# Designing a minibinder for a bacterial PIN domain-containing protein

The target is a bacterial PIN domain-containing protein with this sequence: MNGLLLDTHTFLWSLIADEKLSEKAKVLISNPEIPVYVSSVTFWEISLKSALGKLTLSPHTPEDLPAIAEHTMGFLTLPLEVEEAARFYHLPILHKDPFDRMLIWQAISRRLTLVTKDCQFSAYTQYGLSMIW

The starting minibinder has this sequence: QLTVEEGRAALARTSDPQLRQALQRFIHAYEVYQEKLRDFEAAGTDKGSPRYQFAEFELIVHYNGTKWLRRPAEALLAQ

All structures and binding effects described here are computed, and none has been measured.

## 1. G65I

What happens when binder Gly65, in helix 3, becomes a branched, hydrophobic isoleucine? The model cannot place the starting design reliably on the target, so the glycine has no known contacts.

The replacement is predicted to diminish binding, and the starting design remains the current lead. The variant has no dependable placement either, leaving no contacts to explain the result.

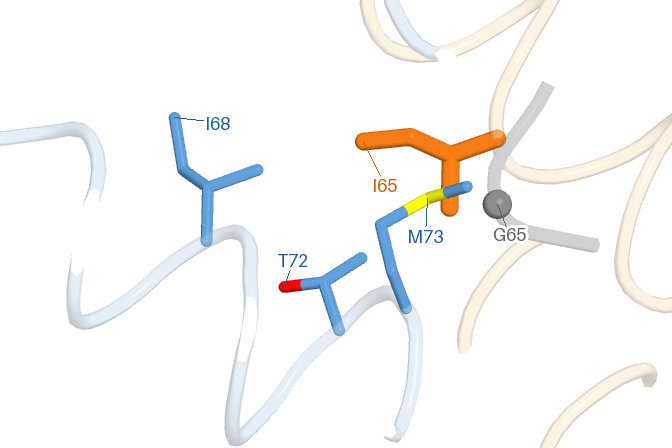
G65I is shown with the old residue in gray, the new side chain in orange, and target Ile68, Thr72 and Met73 in blue. In every panel, a dashed line is a polar contact in that particular model; some don't hold up in repeat predictions, and the text doesn't count them.

## 2. R25E

Does it matter if binder Arg25, in helix 2, reverses its charge by becoming glutamate? Its partners on the target are unknown at this stage.

Predicted affinity stays about the same, and Arg25 is kept. With the binder still unplaced, this says little about which charge suits the position.

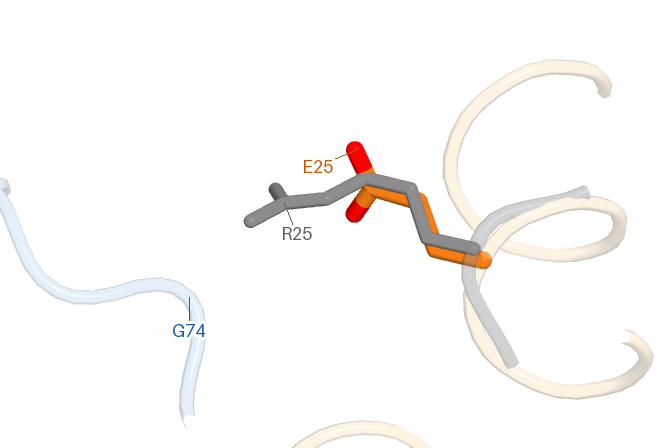
R25E is shown with target Gly74.

## 3. N64D

What follows when binder Asn64, in helix 3, becomes aspartate, similar in shape but negatively charged? No contacts can be assigned to the asparagine in the starting design.

Computed binding goes down, so the replacement is dropped. The model again finds no trustworthy arrangement from which to read a cause.

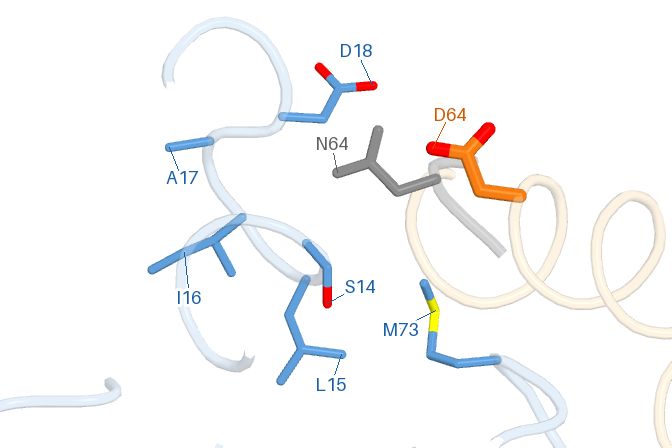
N64D is shown with target Ser14 through Asp18 and Met73.

## 4. H62S

How does the design respond when binder His62, in helix 3, trades its ring for serine's small hydroxyl side chain? What the histidine touches is likewise uncertain.

The variant is less likely to bind, by the model, and His62 stays. The ring may offer useful surface, but the variant has no reliable fit against which to check that idea.

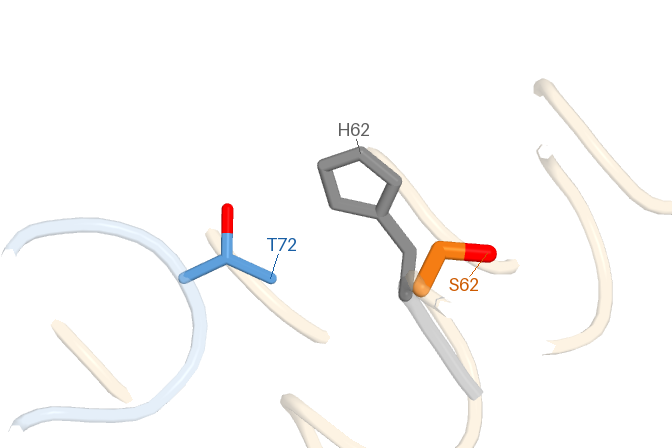
H62S is shown with target Thr72.

## 5. P72R

What does a long, positive arginine do in place of binder Pro72? The proline lies within helix 3 and has no established target contacts.

Predicted affinity increases greatly, and this variant becomes the current lead. The binder now takes a defined position, with Arg72 hydrogen bonding to the backbone of target Ile29 and resting against target Ser30 and Pro32.

Two effects may contribute. Proline lacks the backbone NH that a regular helix needs, so removing it probably steadies helix 3. Arginine also brings hydrogen-bond donors well suited to exposed backbone carbonyls. This variant cannot separate the two.

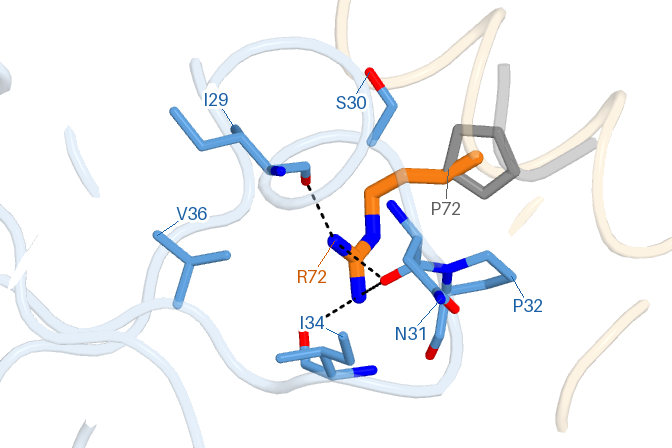
P72R is shown with target residues including Ile29, Ser30 and Pro32.

## 6. Q79R

What changes when binder Gln79, in the loop ending the chain, becomes arginine? The glutamine only grazes target Glu33.

Computed binding goes up, and Q79R joins P72R in the current lead. Arg79 lies against target Glu33 and forms a salt bridge with it, while binder Arg71 gains a salt bridge to target Asp18. Pairing positive side chains with these acidic residues is the likely benefit.

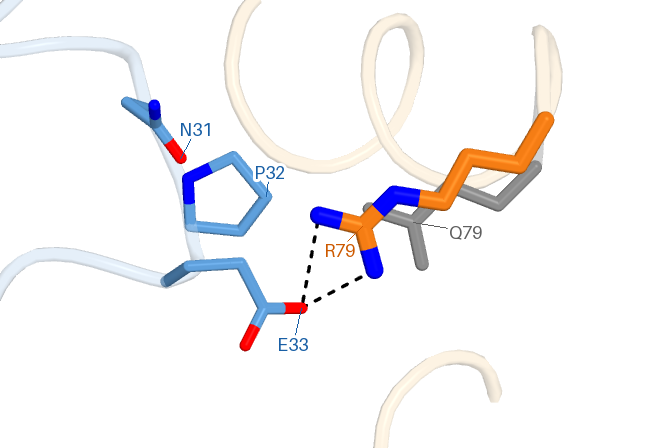
Q79R is shown with target Asn31, Pro32 and Glu33.

## 7. N64Q

What is the effect of lengthening binder Asn64 by one methylene group, to glutamine? In the current lead, the asparagine sits against target Leu15 and hydrogen bonds to its backbone.

The replacement is predicted to boost binding substantially and is carried forward. Gln64 gives up that hydrogen bond but spreads across target Leu15, Ile16, Asp18 and Met73. Elsewhere, binder Phe57 loses contact with target Ile16, and binder Arg79 loses its packing against target Glu33 while keeping the salt bridge.

The longer, neutral side chain probably fills this patch better. Aspartate, tried in the starting design, offers no extra reach and may be repelled by target Asp18.

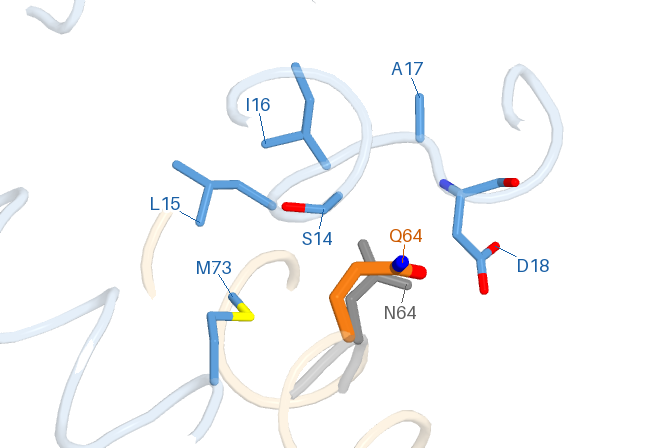
N64Q is shown with target residues including Leu15, Ile16, Asp18 and Met73.

## 8. Q18R

How does arginine compare with binder Gln18, in helix 2? The glutamine hydrogen bonds to target Glu33.

By the model, the variant is about as likely to bind as the current lead, which keeps Gln18. Arg18 forms a salt bridge with target Glu33, but binder Gln64 loses contact with target Met73. These changes may cancel, or the glutamate may have little more to offer when already paired with binder Arg79.

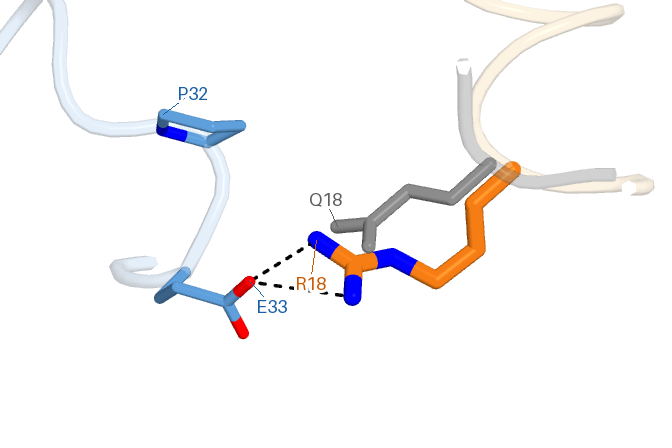
Q18R is shown with target Pro32 and Glu33.

## 9. Q34M

What comes of replacing polar binder Gln34, in helix 2, with hydrophobic methionine? The glutamine has no lasting contact with the target.

Computed binding holds about level, and the replacement is set aside. Met34 finds no consistent partner either, so its hydrophobic surface probably has nothing on the target to cover.

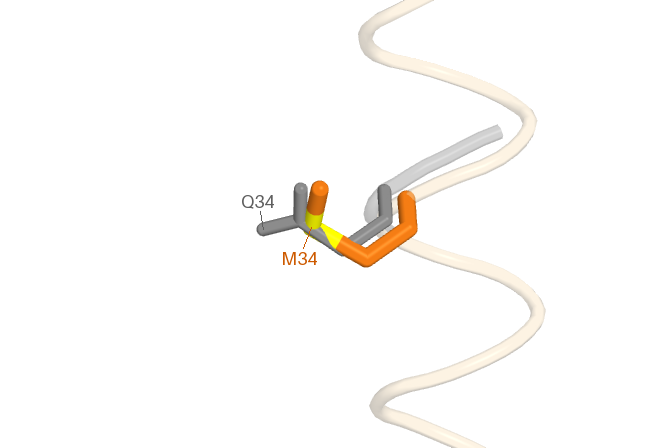
Q34M is shown with no target residue close enough to draw.

## 10. G65K

What happens when binder Gly65 becomes a long, charged lysine? In the current lead, the glycine lightly brushes target Thr72 and Met73.

Predicted affinity decreases sharply, and Gly65 stays. The model can no longer settle on a placement for the binder. Helix 3 probably passes too close to the target here to admit a large side chain, which would also fit the G65I result.

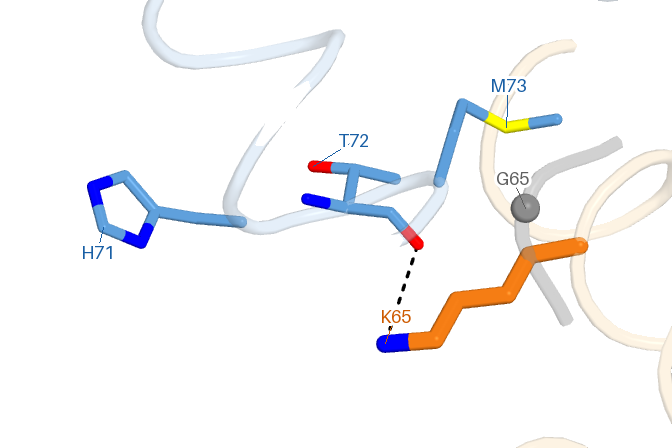
G65K is shown with target His71, Thr72 and Met73.

## 11. P50E

How does glutamate fare in place of binder Pro50, early in helix 3? The proline makes only glancing contact with target Pro59.

There is little change in predicted affinity, so Pro50 is retained. Glu50 skims target Pro59 just as lightly. Proline is often tolerated at the start of a helix, which may explain why replacing it matters less here than at binder position 72.

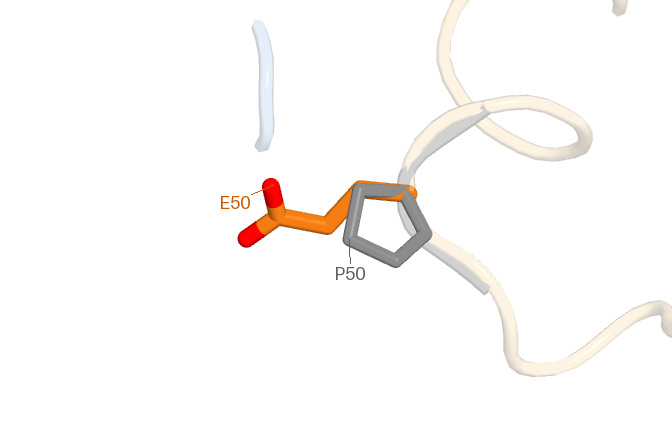
P50E is shown with no target residue near enough to include.

## 12. A75V

What does the extra bulk of valine do at binder Ala75, in helix 3? The alanine rests on target Pro32.

The replacement is predicted to leave binding about the same and is not adopted. Val75 leans on the same proline and reaches nothing new, suggesting that a methyl group already covers the available surface.

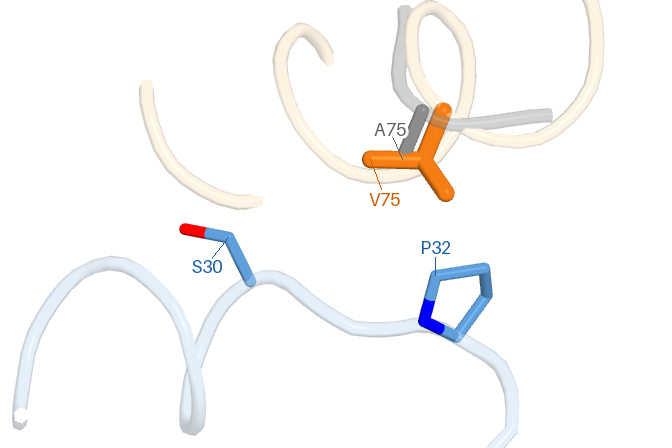
A75V is shown with target Ser30 and Pro32.

## 13. E35Q

What if binder Glu35, in helix 2, loses its charge by becoming glutamine? The glutamate has no regular partner on the target.

Computed binding is essentially unchanged, and the current lead stands. Gln35 does not engage the target either. Binder Gln64 gains a hydrogen bond to target Asp18 and loses its packing against target Ile16, possibly an even trade.

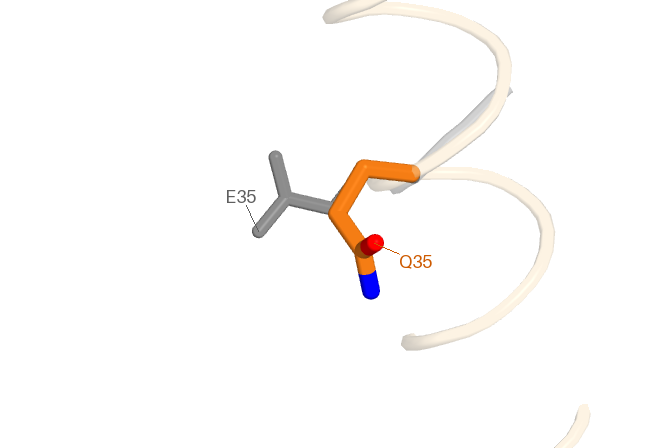
E35Q is shown with no target residue within drawing range.

## 14. L59F

How does an aromatic phenylalanine compare with binder Leu59, in helix 3? The leucine makes no persistent target contact.

Predicted affinity hardly moves, so Leu59 remains. Phe59 also lacks a stable partner. Although this helix meets the target, the position probably points away from the contact surface.

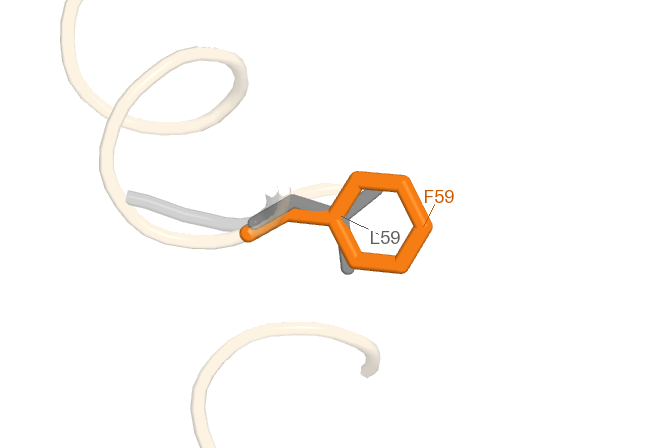
L59F is shown without target residues, as none is close enough.

## 15. W68N

What follows when binder Trp68, in helix 3, becomes a small, polar asparagine? The tryptophan hydrogen bonds to the backbone of target Ser14 and nestles among target Ser14, Asp18, Leu21, Lys26 and Ile29.

The variant is far less likely to bind, by the model, and Trp68 is kept. Asn68 instead touches target Ser30 and hydrogen bonds to the backbone of target Met73. Binder Arg72 gains contact with target Pro32, but binder Gln64 loses target Ile16 and Met73, and the salt bridge from binder Arg71 to target Asp18 breaks.

Asparagine is probably too small and polar to stand in for the indole ring, whose fit also seems to hold neighboring contacts in place.

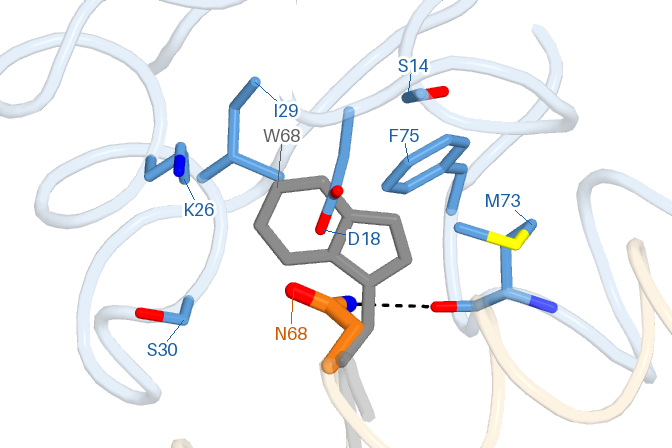
W68N is shown with target residues including Ser14, Asp18, Ile29, Ser30 and Met73.

## 16. W68R

How does a large, flexible arginine behave in place of binder Trp68? The tryptophan lies against target Ser14, Asp18, Leu21, Lys26 and Ile29, with a hydrogen bond to the Ser14 backbone.

Computed binding goes down steeply, and the current lead is unchanged. Arg68 hydrogen bonds to the backbones of target Ile29, Met73 and Gly74 and lies along target Phe75. Binder Phe57 and Val61 pick up target Ile16 and Thr72, respectively, and binder Arg72 hydrogen bonds to the backbone of target Pro32. However, binder Gln18 loses its hydrogen bond to target Glu33, and binder Gln64 comes away from target Leu15 and Ile16.

New contacts need not make up for lost ones. Both replacements suggest that this site favors tryptophan's broad, largely nonpolar ring.

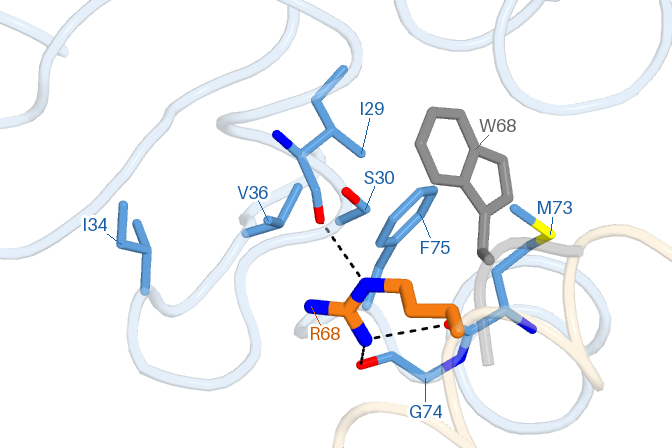
W68R is shown with target residues including Ile29, Met73, Gly74 and Phe75.

## 17. G65L

What does an uncharged, hydrophobic leucine do at binder Gly65? The glycine is in faint contact with target Thr72 and Met73.

The replacement is predicted to diminish binding greatly and is discarded. The binder again loses its defined placement. Isoleucine, lysine and leucine all fare worse than glycine despite their different chemistry, so bulk is the likely problem.

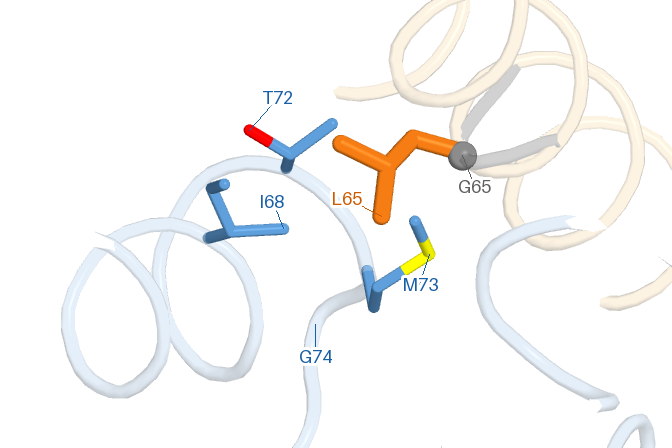
G65L is laid onto the earlier design's pose, with target Ile68, Thr72, Met73 and Gly74.

## What this target wants from a binder

The best design carries P72R, Q79R and N64Q. It has a confidently modelled interface and far higher predicted affinity than the start.

Its sequence is: QLTVEEGRAALARTSDPQLRQALQRFIHAYEVYQEKLRDFEAAGTDKGSPRYQFAEFELIVHYQGTKWLRRRAEALLAR

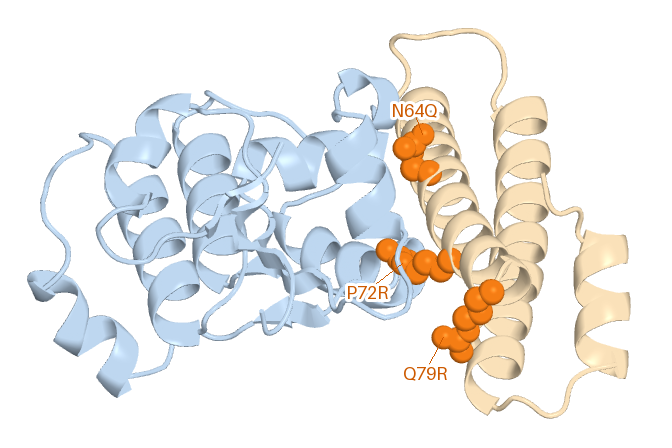
The whole final complex is shown with the target in pale blue, the binder in pale orange, and the side chains from N64Q, P72R and Q79R as orange spheres.

The predictions favor an interface carried by binder helix 3. They call for tryptophan at position 68, against target Leu21, Ile29 and their neighbors, and a neutral glutamine at 64, reaching across target Leu15, Ile16, Asp18 and Met73. They favor glycine at 65, where space appears tight, and arginine over proline at 72, where it can hydrogen bond to the target backbone.

Positive side chains suit the target's acidic residues in the model. Binder Arg79 pairs with target Glu33, and binder Lys67 and Arg71 pair with target Asp18, although only Arg79 is tested directly. Binder Phe54, Phe57 and Glu58 meet target His60, also untested. Binder His62, preferred to serine in the starting design, rests on target Thr72, and alanine at 75 is enough for target Pro32.

The replacements tried at binder positions 18, 25, 34, 35, 50, 59 and 75 bring no clear predicted gain. Above all, the predictions favor avoiding aspartate at 64, bulk at 65, polar substitutes for tryptophan at 68, and proline at 72.